# Designing a minibinder for phosphopantetheine adenylyltransferase

The target is phosphopantetheine adenylyltransferase from unclassified Gammaproteobacteria.

Target sequence: MKEKAMYPGSFDPFTKGHEDIVRRISNFFSEVIISVVDKPNKKILFSTKERVEMIESIFDDLPKIKVISYKGLTASFAKNNNISVMIRGIRSISDYEYEYDLAALNKQIAPNIETIFLSTSEKYKSISSSHVKELALLDGDVSKFLHPTVASKLVEKLGQINEN

Starting binder: NDDDDELRAKYFSIYEGLVLLLRLFKERAEEVDDDDNEKVLEDVIEFFNDVREIFEKELGVNDPEDEVRRRFDEEVERVRQ

All structures here are modeled, so every effect on binding is a prediction rather than a measurement.

## Across the binder's helices

In which direction do aspartate 50 to glycine and proline 64 to alanine together push predicted binding? The binder's Asp50, in helix 2, grazes the target's Arg24, Ser119 through Glu122, and Lys125. Pro64, in helix 3, has no steady contact.

Result: Upward, and this design becomes the incumbent, the best so far. Gly50 only brushes the target's Ser119, Ala64 makes no lasting contact, and the binder's Phe25 leaves the target's Phe28. Removing an acid near Glu122 may ease repulsion, but the two mutations cannot be credited separately.

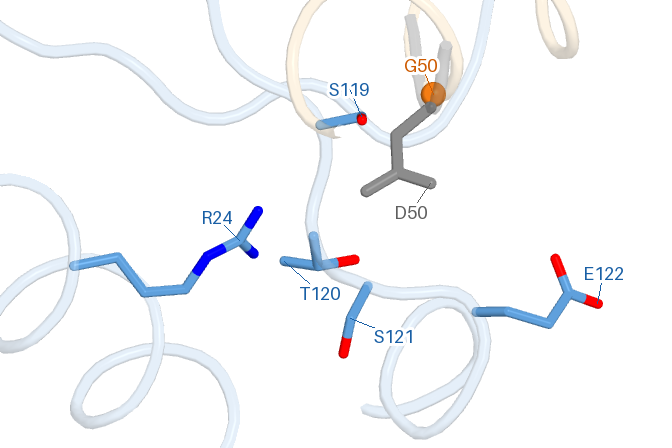
Aspartate 50 to glycine near the target's Arg24 and Ser119 through Glu122, with the old side chain gray, the new one orange and target residues blue. Each close-up shows one of several predicted models, with close polar atoms joined by dashes; the description keeps to bonds found in a majority of the models.

Do lysine 10 to arginine and isoleucine 54 to serine leave predicted binding intact? Lys10, in helix 1, packs against the target's Tyr96 and Tyr100, makes a backbone hydrogen bond with Tyr96 and forms a salt bridge with Glu97. Ile54, in helix 2, rests on target residues Ile90 through Ile93.

Result: No, they impair it severely, and no reliable bound arrangement emerges. Arginine keeps the charge, whereas serine gives up a hydrophobic side chain, so lost packing is a plausible cause. Either mutation could be responsible, though.

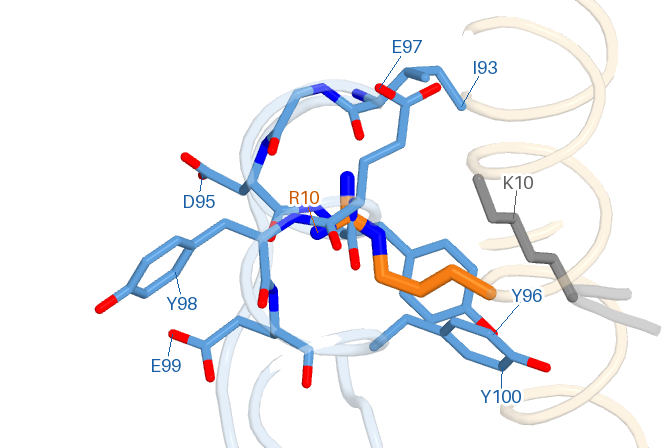
Lysine 10 to arginine, overlaid on the earlier pose, beside target residues Ile93 through Tyr100.

If you tried phenylalanine 47 to asparagine, what would you expect for binding? This helix 2 ring lies against the target's Arg24, Ile25 and Leu118.

Result: A steep predicted decline. The binder can no longer be placed with confidence. A small polar amide is probably a poor substitute for a ring covering two hydrophobic side chains and the stem of an arginine.

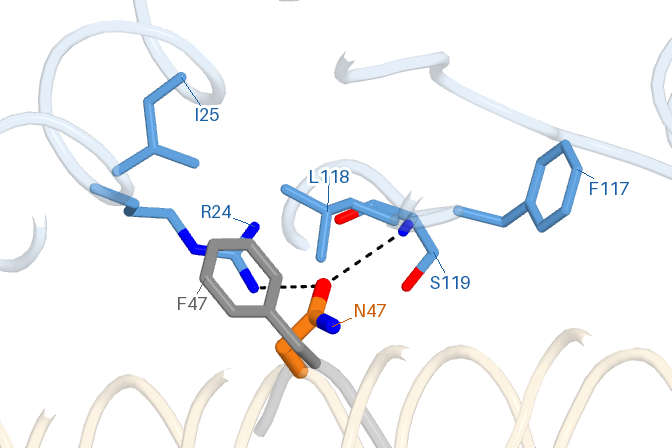
Phenylalanine 47 to asparagine among the target's Arg24, Ile25 and Leu118.

Which way does arginine 28 to lysine move modeled binding? Arg28, in helix 1, only skims the target's Asn27.

Result: Sharply downward. Yet Lys28 packs against Asn27, and the binder's Phe25 regains the target's Phe28. The charge is unchanged, and these contacts do not explain the loss.

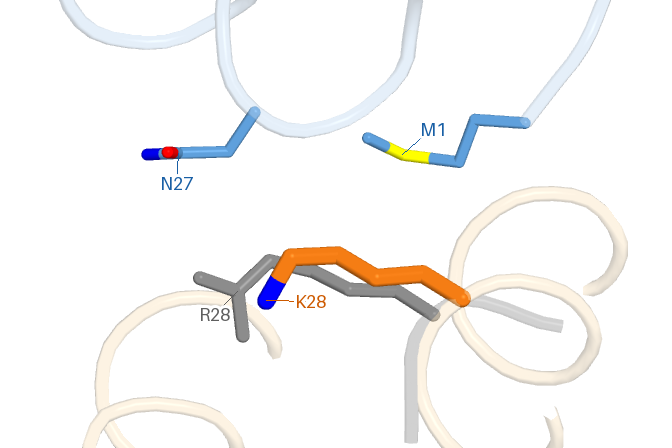
Arginine 28 to lysine near the target's Met1 and Asn27.

## Around the target's Ile93

Does predicted binding survive glutamate 58 to aspartate? Glu58, in helix 2, leans on the target's Ser92 and Ile93 and hydrogen bonds to the Ile93 backbone.

Result: No, it suffers badly, and the complex has no dependable model. Aspartate carries the same charge but is one carbon shorter, which may put that backbone out of reach.

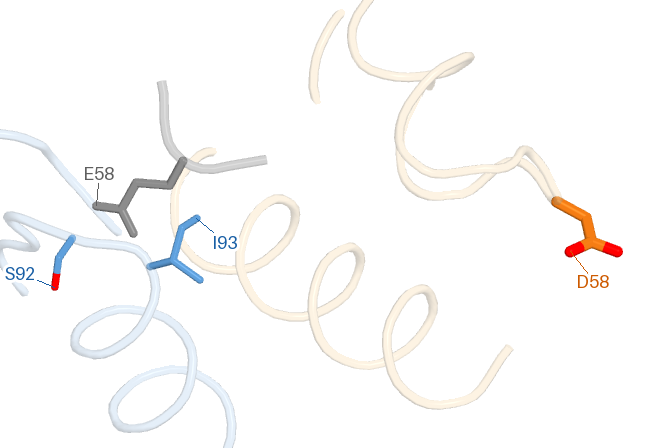
Glutamate 58 to aspartate, overlaid on the earlier pose, by the target's Ser92 and Ile93.

What would you anticipate from phenylalanine 55 to proline? Phe55, in helix 2, packs against the target's Ile93 and Tyr96.

Result: A large decline in predicted binding, with the binder's position left uncertain. Proline removes the aromatic surface and lacks the backbone hydrogen a helix needs, so both packing and helix shape may suffer.

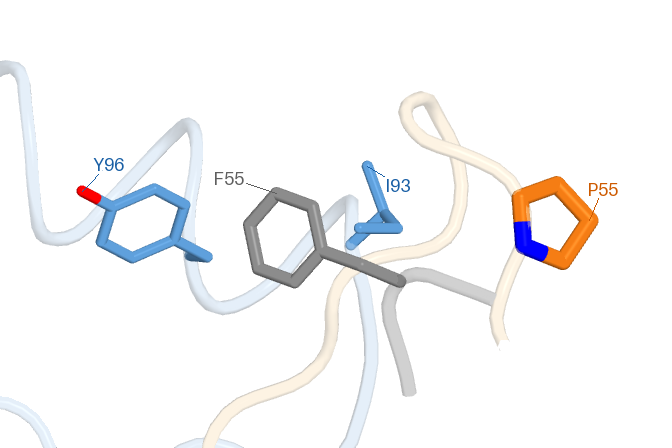
Phenylalanine 55 to proline, overlaid on the earlier pose, facing the target's Ile93 and Tyr96.

Where do glycine 17 to glutamate and isoleucine 54 to glutamine send predicted binding? Gly17, in helix 1, lightly touches the target's Ile116, while Ile54 covers target residues Ile90 through Ile93.

Result: Far downward, with no convincing docked structure. Glutamate may crowd a charge against Ile116, and glutamine brings a polar tip to a partly hydrophobic patch. This round cannot separate the two effects.

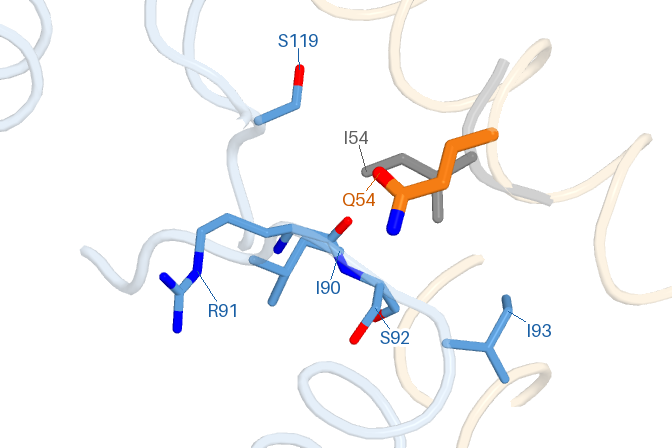
Isoleucine 54 to glutamine, overlaid on the earlier pose, against target residues Ile90 through Ile93 and Ser119.

Does glutamate 58 to alanine preserve modeled binding? The incumbent's Glu58 still contacts the target's Ser92 and holds the backbone of Ile93.

Result: No, it weakens it greatly, and the binder finds no trustworthy placement. An alanine side chain cannot make the hydrogen bond. Taken with the aspartate variant, this suggests that the position needs both reach and a hydrogen bond acceptor.

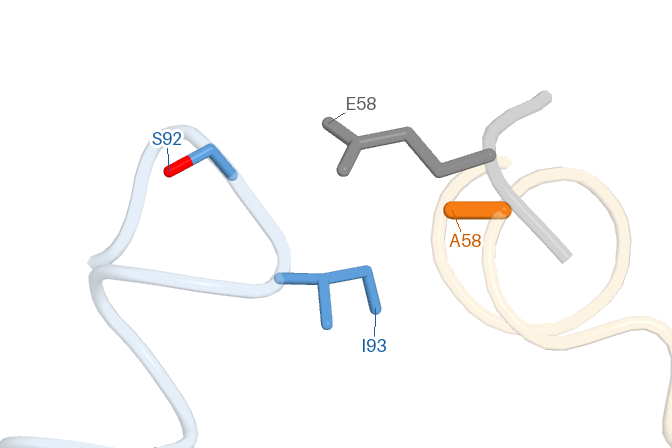
Glutamate 58 to alanine, overlaid on the earlier pose, next to the target's Ser92 and Ile93.

## The binder's first helix

Suppose you tried leucine 21 to isoleucine: what would happen to binding? Leu21 nestles against the target's Phe28, Phe29 and Ile116.

Result: A large predicted decline. Ile21 keeps Phe28 and Ile116 but loses Phe29, and the binder's Asp43 stops packing against the target's Arg24. Isoleucine branches closer to the backbone, so it probably fills this space less well despite being the same size.

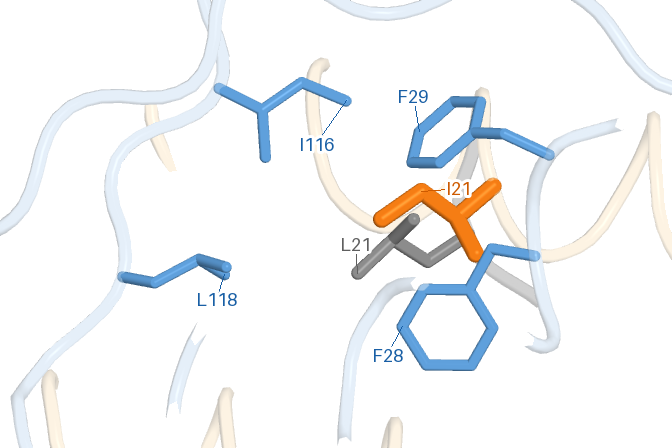
Leucine 21 to isoleucine beside the target's Phe28, Phe29, Ile116 and Leu118.

In which direction does leucine 24 to histidine shift predicted binding? Leu24 sits on the target's Phe28 and Phe29.

Result: Steeply downward. His24 retains both rings and adds packing and a hydrogen bond with the target's Glu3. The binder's Phe25, Glu46 and Gly50 also gain contacts, with the target's Phe28, Arg24 and Lys125 respectively. Burying a polar ring against the phenylalanines may cost more than these additions repay.

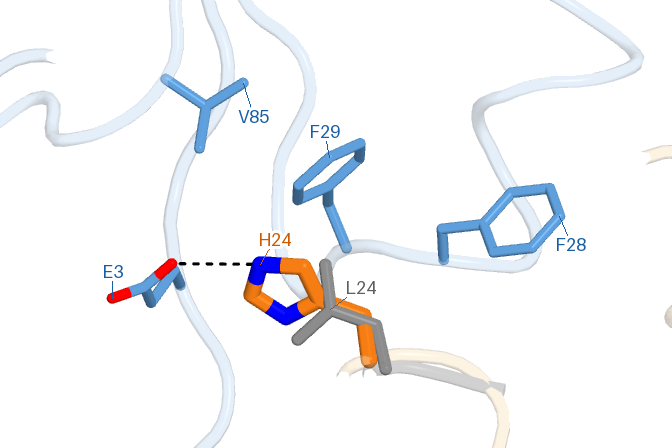
Leucine 24 to histidine among the target's Glu3, Phe28, Phe29 and Val85.

Is predicted binding intact after glutamate 16 to arginine? Glu16 has no persistent contact with the target.

Result: Yes, and it improves, making this the new incumbent. Arg16 forms a salt bridge with the target's Glu114. The charge reversal likely helps by presenting a long, positive side chain to that acid.

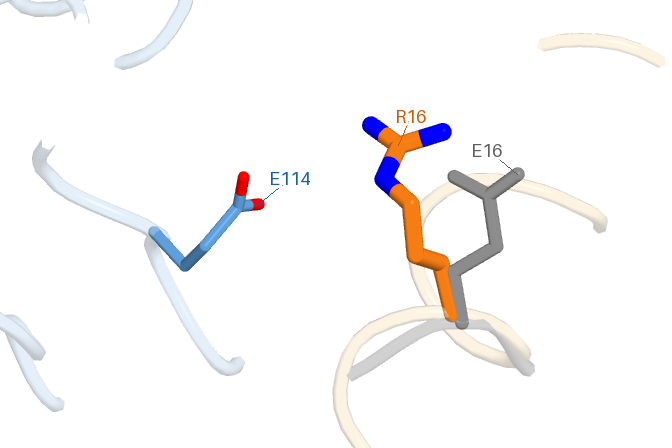
Glutamate 16 to arginine near the target's Glu114.

## The middle of helices 1 and 2

What would you forecast for arginine 52 to methionine? Arg52, in helix 2, makes no stable contact with the target.

Result: An improvement in predicted binding, and the mutation joins the incumbent. Met52 has no steady contact either. The binder's Ile14, Phe25 and Arg28 gain packing against the target's Phe117, Phe28 and Asn27 respectively, while its Val51 loses the target's Ile90. The benefit may be indirect, through how the helices settle.

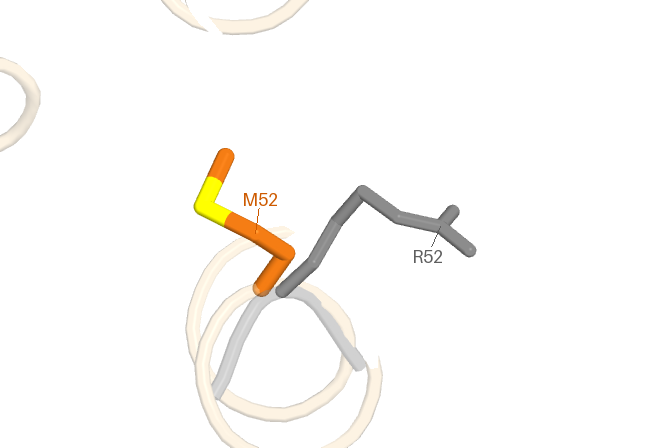
Arginine 52 to methionine, with no target residue close enough to draw.

Which way do isoleucine 14 to leucine and glycine 17 to histidine push modeled binding? In helix 1, Ile14 packs against the target's Tyr96 and Phe117, and Gly17 grazes its Ile116.

Result: Strongly downward, leaving the bound arrangement unresolved. Histidine may be too bulky beside Ile116, or leucine may fit the aromatic rings poorly. Since position 17 never changes alone, its need for glycine remains a suspicion.

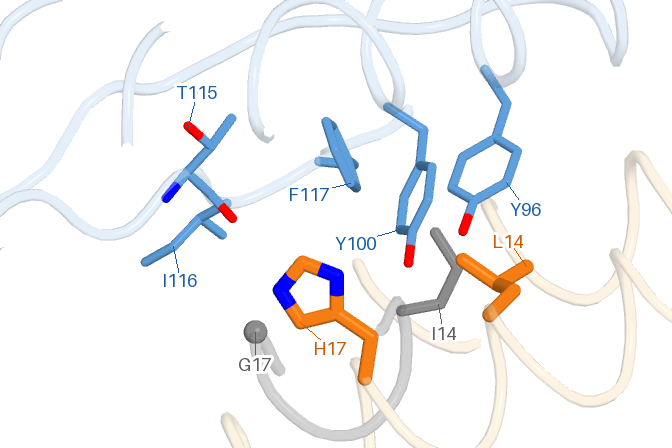
Isoleucine 14 to leucine and glycine 17 to histidine by the target's Tyr96, Tyr100, Ile116 and Phe117.

Does phenylalanine 47 to aspartate leave predicted binding intact? Phe47 still spans the target's Arg24, Ile25 and Leu118.

Result: No, it impairs it heavily. Asp47 forms a salt bridge with Arg24 and touches Leu118, but loses Ile25. The binder's Asp43 gives up its own packing and salt bridge with Arg24, and its Phe25 leaves the target's Phe28. As with asparagine, the missing hydrophobic bulk seems the likeliest cause.

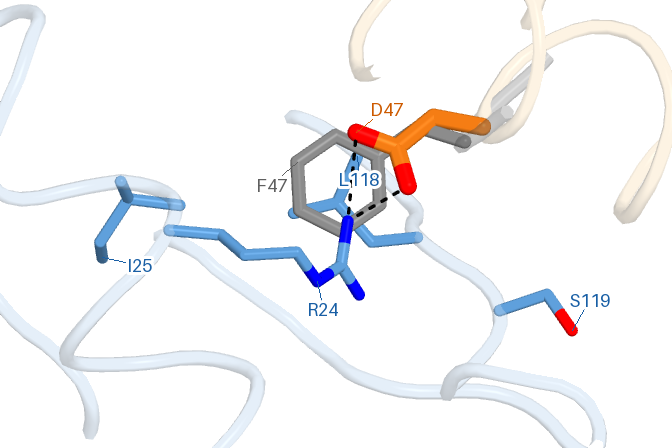
Phenylalanine 47 to aspartate facing the target's Arg24, Ile25, Leu118 and Ser119.

If you tried isoleucine 54 to glutamate, what outcome would you anticipate? The incumbent's Ile54 packs against the target's Ile90, Arg91 and Ser92.

Result: A large drop in predicted binding, with no credible model of the complex. Alone this time, the mutation shows that position 54 is sensitive. A need for nonpolar packing would also fit the serine and glutamine rounds.

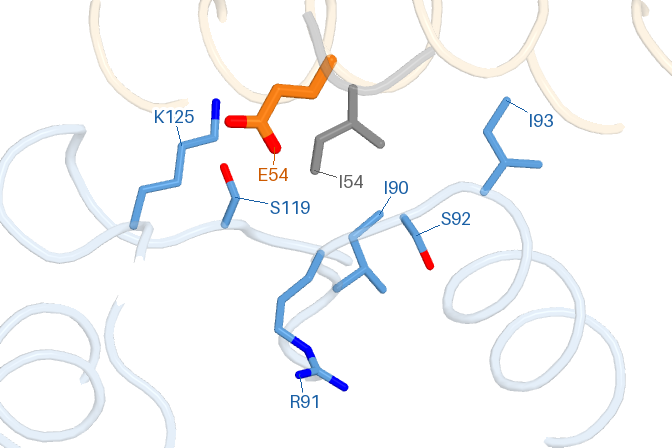
Isoleucine 54 to glutamate, overlaid on the earlier pose, near target residues Ile90 through Ile93, Ser119 and Lys125.

## The whole interface

The best design carries aspartate 50 to glycine, proline 64 to alanine, glutamate 16 to arginine and arginine 52 to methionine. Its interface is modeled with confidence, and its predicted binding is far better than the starting binder's.

Final binder: NDDDDELRAKYFSIYRGLVLLLRLFKERAEEVDDDDNEKVLEDVIEFFNGVMEIFEKELGVNDAEDEVRRRFDEEVERVRQ

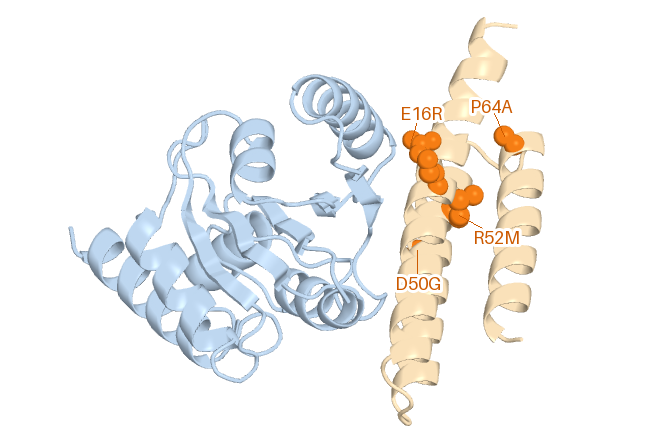
The final complex, with the target pale blue, the binder pale orange and the side chains that differ from the start as orange spheres.

What does this target want from a binder? The predictions favor closely fitted hydrophobic side chains: leucines at binder positions 21 and 24 on the target's Phe28 and Phe29, Phe47 on its Ile25 and Leu118, Ile54 on its Ile90 through Ser92, and Phe55 on its Ile93 and Tyr96. They also favor a full-length glutamate at 58 to reach the target's Ile93 backbone, and arginine over lysine at 28.

The final model adds salt bridges from the binder's Lys10 to the target's Glu97, from Asp43 and Glu46 to its Arg24, and from Glu53 to its Lys125, none tested in isolation. Arginine is favored at 16, although its bridge to the target's Glu114 is not among the final model's steady contacts.

The predicted gains all come from positions with little or no initial contact. The predictions argue against polar replacements in the hydrophobic patches, proline at 55 and, more tentatively, bulk at 17. Even a conservative swap or an extra hydrogen bond can accompany a large predicted loss.